# Fitting a helical minibinder to janus-B

The starting design was a 66-residue minibinder with two helices lying against its target, the sex-regulated protein janus-B of *Drosophila pseudoobscura pseudoobscura*.

Starting binder: NHHLSPAERRRLRIAMEMTMAFRLMMAEKQERRRRSGGENQEEEEAEDEEARRDFLELLHSFLFHQ

Target: MKILNCFSLIGQCAKPILRTYTSPAADLLKLPRVDIKEGKLRYLLLSVYIHGETKHARTVVRGWNTDSHDDIYYKNVRAMEKLGLCTKCLGGGKMDNDESARKIKIHGSCKTFGAANHHKTKEILLSSSKYKNFNITVKK

Predicted complex (target, then binder):
Amino acid sequence: MKILNCFSLIGQCAKPILRTYTSPAADLLKLPRVDIKEGKLRYLLLSVYIHGETKHARTVVRGWNTDSHDDIYYKNVRAMEKLGLCTKCLGGGKMDNDESARKIKIHGSCKTFGAANHHKTKEILLSSSKYKNFNITVKK
Amino acid sequence: NHHLSPAERRRLRIAMEMTMAFRLMMAEKQERRRRSGGENQEEEEAEDEEARRDFLELLHSFLFHQ
């Protein structure tokens, strides 16, 4: 009886092709709204968009403990370019991110890119799932 | 199509791609939660709400803004 051999051949011919969906649109959607470390950090407010679609950007917050805002900018620009995305820096500053106390203080500016709109940064943090219940203050 | 500019057609294509990406992303999240026995519904709902808001904001921008 050869019925089992027929099922084997059918299974091989019907094997689906699984694809991960990747495109600049998908990558733009998947970007975390906020990616910051705990503690004292420098941050940038970045506008990220599909090349040629400058009016349809996402604004994201990125930051970590580093001696220069340029480190944050350079790393993010390279990562975005690999995804087919363009980046514009909207300014920067500093944060004191105390996650155990659920407190963030936003202040300062960036030498290279100027001060970010810290109130916009606060809005973005409060809209994120991780920081929505934090006490966030902006200092001049 | 006779009423859509090349730019409008490109934005609609991008909107369709985002919709497919969003659906796949949410399906992958639910599958991961099923396999790991996801036990924190409040945290999962907050993550999903953020993802939906990001998707809808971006989609609206591509469909209705110039």

On the binder's first helix, Ile14, Met18, Ala21 and Phe22 met target Ile50, Ala25, Ala26 and Leu29, respectively, while binder Arg10 formed a salt bridge with target Glu53. The second helix set Asp54 against target Arg33 and Arg58, and Leu58 against target Leu28.

All structures and outcomes here were computed, and none was measured in a lab. Each trial made substitutions in the incumbent, the best design so far, and was compared with it.

## Trial 1: p.Phe22His

Binder Phe22, on the first helix, rested against target Leu29. Histidine there was predicted to be neutral, and the incumbent stayed. The new ring only grazed Leu29, while binder Met25 gained contact with target Lys30, suggesting that the phenylalanine's packing was dispensable or easily offset.

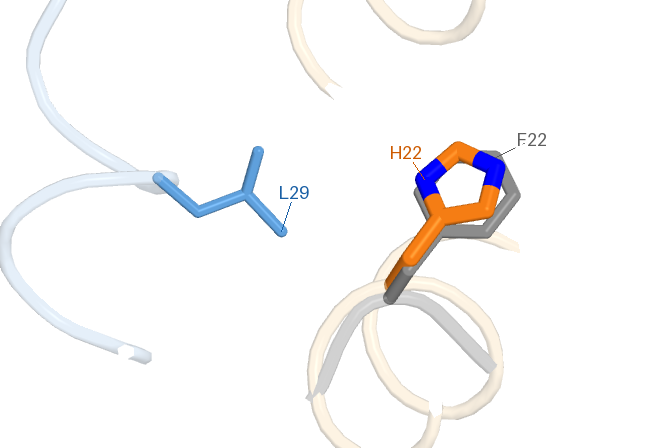
The p.Phe22His substitution beside target Leu29, with the old side chain gray, the new one orange and the target blue. Here and below, any dashes link polar atoms that lie close in one sampled model; the text follows the consensus of the predictions, so the two can differ.

## Trial 2: p.Leu58Asp

On the second helix, binder Leu58 lay against target Leu28 and Arg58. Aspartate was strongly disfavored by the calculation and was discarded. The binder could no longer be placed reliably. An acid might seem a natural partner for arginine, but this site probably needed nonpolar bulk against the target's leucine and the arginine's hydrocarbon stem.

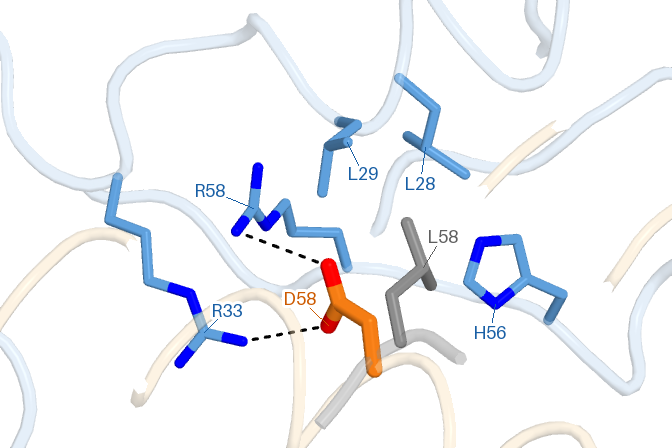
The p.Leu58Asp substitution with target Leu28, Leu29, Arg33, His56 and Arg58.

## Trial 3: p.Glu17Lys, p.Asp54Trp and p.Phe62Tyr

Binder Glu17 touched target Tyr21 and hydrogen-bonded to it through the binder backbone. Binder Asp54 made salt bridges with target Arg33 and Arg58, and binder Phe62 leaned on target Glu53 and His56.

The combination ranked far worse and was dropped. It gave no trustworthy pose. Losing the aspartate's charge pairing was a plausible cause, although no substitution was tested alone.

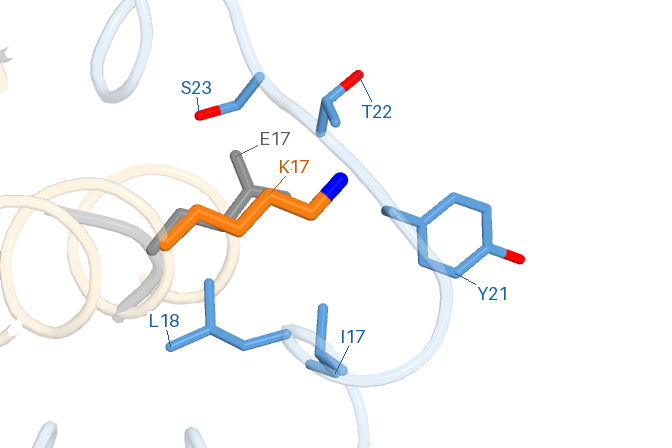
The p.Glu17Lys substitution near target Tyr21, Thr22 and Ser23, with the old binder overlaid on the new pose.

## Trial 4: p.Ile14Leu, p.Ala21Lys and p.Glu50Ser

Binder Ile14 contacted target Ile50 and Glu53, and binder Ala21 sat against target Tyr21 and Ala26. On the second helix, binder Glu50 touched target Ser128 and hydrogen-bonded to target Ser129.

This set was computed to be highly unfavorable, leaving the incumbent in place. The binder's placement became uncertain. Lysine may have crowded the alanine's site, or serine may have been too short for the glutamate's hydrogen bonds, but the effects could not be separated.

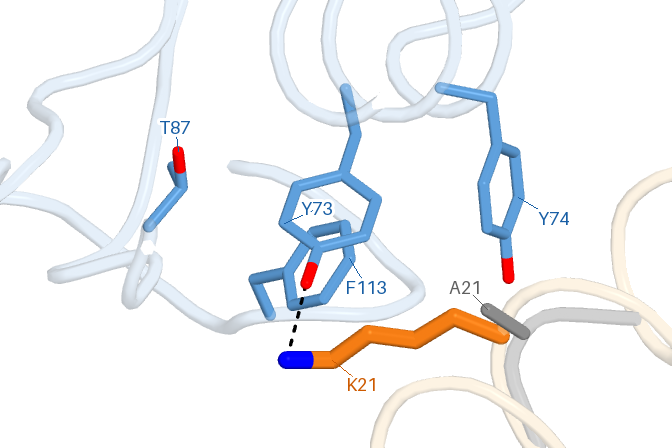
The p.Ala21Lys substitution with target Tyr73, Tyr74, Thr87 and Phe113, the old binder overlaid on the new pose.

## Trial 5: p.Phe22Tyr

This substitution added a hydroxyl to binder Phe22, the ring against target Leu29. It was favored by the calculation, and the variant became the incumbent. Like histidine, tyrosine only brushed Leu29, so the contacts did not explain the gain. A large ring with a polar tip may have suited a partly exposed position.

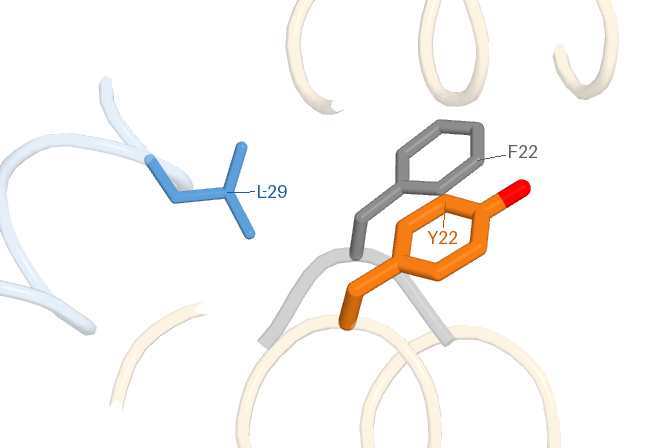
The p.Phe22Tyr substitution beside target Leu29.

## Trial 6: p.Met16Leu, p.Ala21Leu and p.Ser61Tyr

Binder Met16 had no consistent target partner, binder Ala21 touched target Ala26, and binder Ser61 hydrogen-bonded to target His56. Together, the substitutions ranked worse and were not kept.

Binder Leu16 remained unengaged, while Leu21 reached target Ala26 and Leu29. Binder Tyr61 lay along target Lys55, His56 and Ala57, hydrogen-bonding to the Lys55 backbone instead of His56. The pose shifted, and binder Arg10 lost its salt bridge. The added bulk may have pushed the helices out of place.

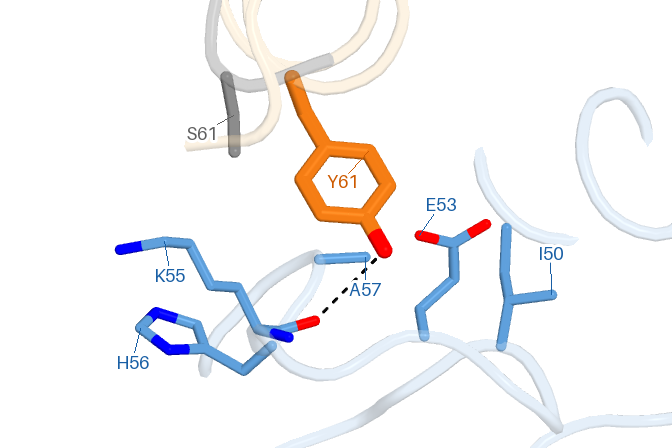
The p.Ser61Tyr substitution with target Ile50, Glu53, Lys55, His56 and Ala57.

## Trial 7: p.Met18Leu, p.Leu24Glu and p.His65Asn

In the incumbent, Met18 contacted target Ala25 and Leu29, and binder Leu24 met target Leu18 and Tyr21. His65, in the binder's tail, skimmed target His56. The trio was predicted to be strongly beneficial, and all were carried forward.

Binder Leu18 settled against target Ala25. Binder Glu24 touched target Thr20 and hydrogen-bonded to the backbone of target Tyr21, while binder Asn65 remained at the fringe of His56. The new hydrogen bond was a tempting explanation, but this trial alone could not assign credit.

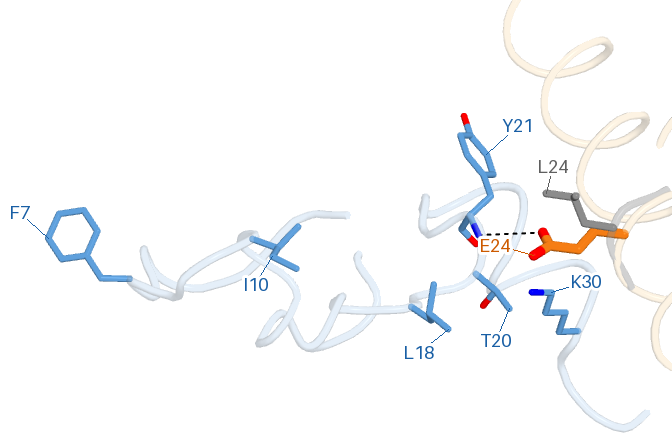
The p.Leu24Glu substitution with target residues including Leu18, Thr20 and Tyr21.

## Trial 8: p.Glu17Trp

On the first helix, binder Glu17 now made only glancing contact with target Ser23 and Ala25. Tryptophan ranked far worse and was rejected. It lay against target Pro16 and Ser23, while binder Glu50 lost contact with target Arg33. The large ring may have disturbed the binder's seating, or the lost negative charge may have mattered.

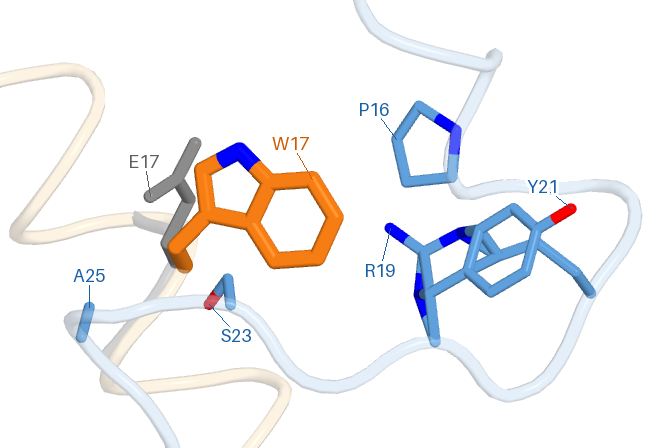
The p.Glu17Trp substitution with target Pro16, Arg19, Tyr21, Ser23 and Ala25.

## Trial 9: p.Gln66Leu

Gln66, the binder's C-terminal residue, scarcely reached target Lys55. Leucine was predicted to be deleterious, so glutamine stayed. Contact with Lys55 remained faint, and binder Ile14 lost its packing against target Ile50 and Glu53. A greasy side chain probably suited this position near a charge poorly.

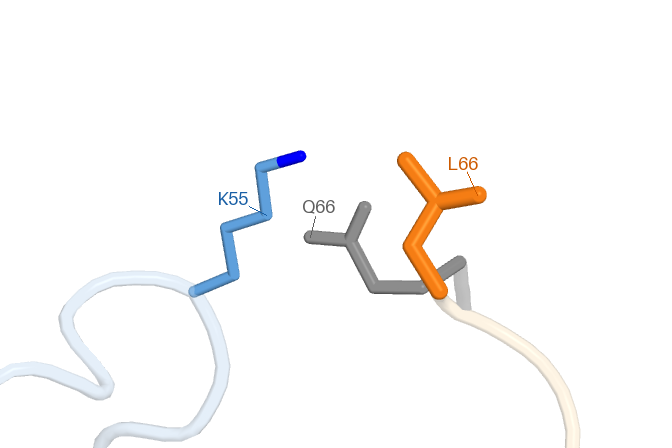
The p.Gln66Leu substitution near target Lys55, with the old binder overlaid on the new pose.

## Trial 10: p.Glu24Leu

Binder Glu24, which touched target Thr20 and hydrogen-bonded to the target's Tyr21 backbone, reverted to leucine. The change was computed to be neutral, and glutamate was retained. Leucine again met target Leu18 and Tyr21. With the two apparently interchangeable, the gain in trial 7 probably came from p.Met18Leu, p.His65Asn or both.

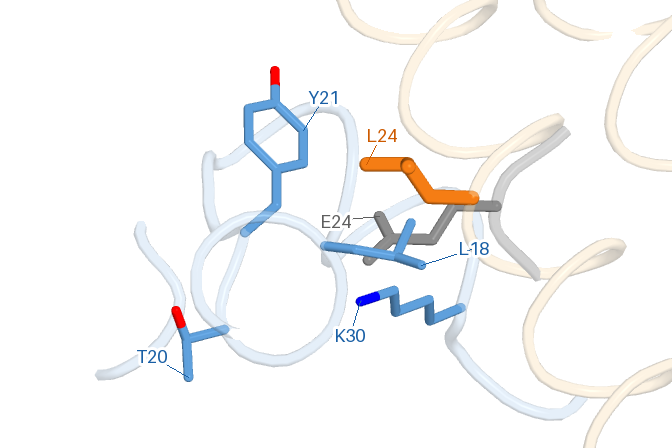
The p.Glu24Leu substitution with target Leu18, Thr20, Tyr21 and Lys30.

## Trial 11: p.Asp48Pro

Binder Asp48 sat in the second helix without a lasting target contact. The calculation disfavored proline, and it was not adopted. Proline also stayed clear of the target, but nearby binder Glu50 lost a hydrogen bond to target Ser129. Lacking a backbone amide hydrogen, proline may have distorted the helix that positioned Glu50.

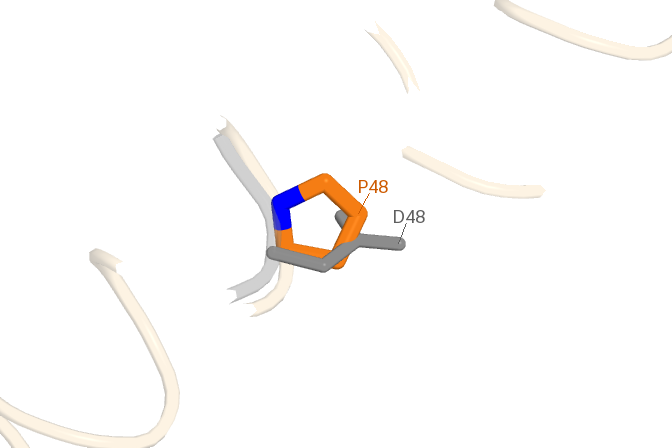
The p.Asp48Pro substitution, with the old binder overlaid on the new pose and no target residue close enough to draw.

## Trial 12: p.Gln66Glu

Binder Gln66, still just within reach of target Lys55, became glutamate. This variant ranked slightly better and took over as the incumbent. Glu66 only grazed target Lys55 and His56, but neighboring binder Asn65 gained hydrogen bonds to both. Attraction between the acid and the lysine may have steadied the tail, consistent with leucine's poorer showing.

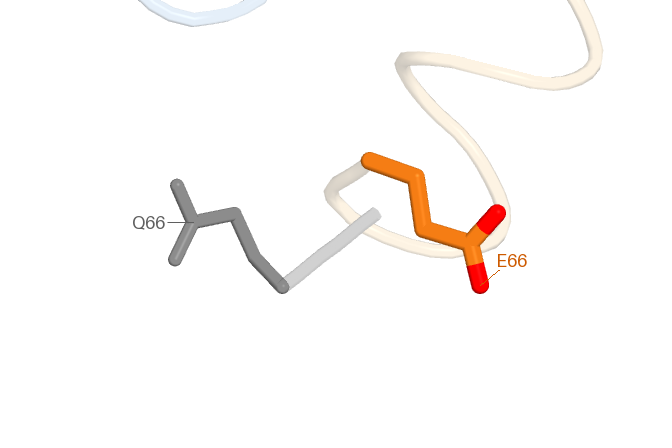
The p.Gln66Glu substitution, with the old binder overlaid on the new pose and no target residue near enough to show.

## Trial 13: p.Arg32Glu

Binder Arg32, late in the first helix, had no regular partner on the target. Reversing its charge was predicted to be neutral, and the incumbent was unchanged. Glutamate found no partner either, suggesting that the position lay outside the interface.

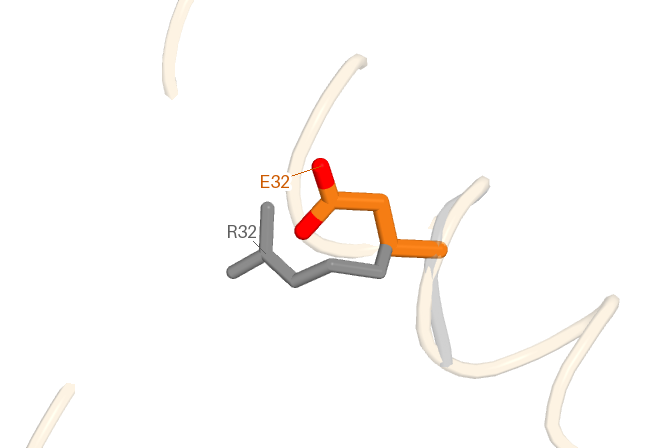
The p.Arg32Glu substitution, with the old binder overlaid on the new pose and no target residue within drawing range.

## Trial 14: p.Leu18Ala

Binder Leu18 rested on target Ala25. Trimming it to alanine was computed to be highly unfavorable, so leucine remained. Alanine hardly reached target Ala25 and Leu29, and binder Leu58 lost its packing against target Leu28 and Arg58. A larger nonpolar side chain at position 18 probably helped seat both helices.

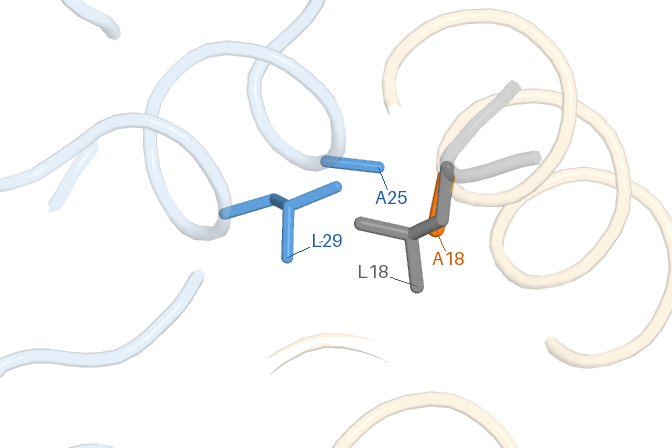
The p.Leu18Ala substitution with target Ala25 and Leu29.

## What janus-B wants from a binder

The best design came from trial 12 and carried p.Met18Leu, p.Phe22Tyr, p.Leu24Glu, p.His65Asn and p.Gln66Glu. It ranked far better than the start, with a confidently predicted interface.

Best design: NHHLSPAERRRLRIAMELTMAYREMMAEKQERRRRSGGENQEEEEAEDEEARRDFLELLHSFLFNE

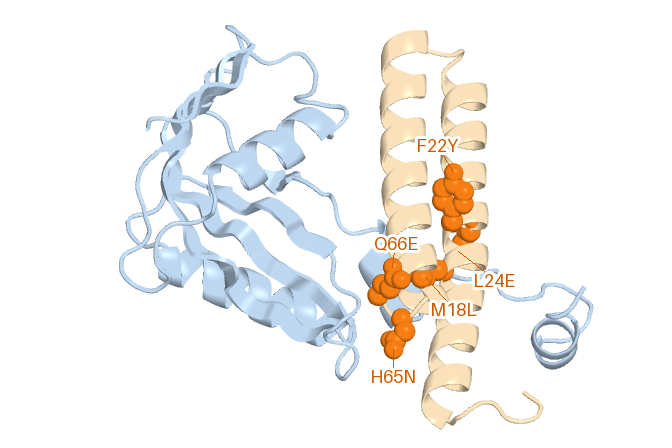
The final complex, with the target pale blue, the binder pale orange and side chains that differ from the start as orange spheres.

The predictions favored a nonpolar center, with binder Leu18 on target Ala25 and binder Leu58 on target Leu28, Leu29 and Arg58. Binder Ile14, Ala21, Met25, Phe55 and Phe62 extended that packing, although none was tested alone.

Around this center, the favored design paired binder Arg10 with target Glu53, and binder Asp54 with target Arg33 and Arg58. Hydrogen bonds linked binder Glu50 to target Ser129, and binder Ser61 and Asn65 to target His56. On the binder, the calculation preferred tyrosine at 22 and, slightly, glutamate at 66, while accepting either residue tried at 24 and 32.

The predictions argued against shrinking binder position 18 to alanine, or placing aspartate at 58, tryptophan at 17, proline at 48 or leucine at 66. Bulkier residues at 21 and 61 also looked risky, though they were tried only alongside other substitutions.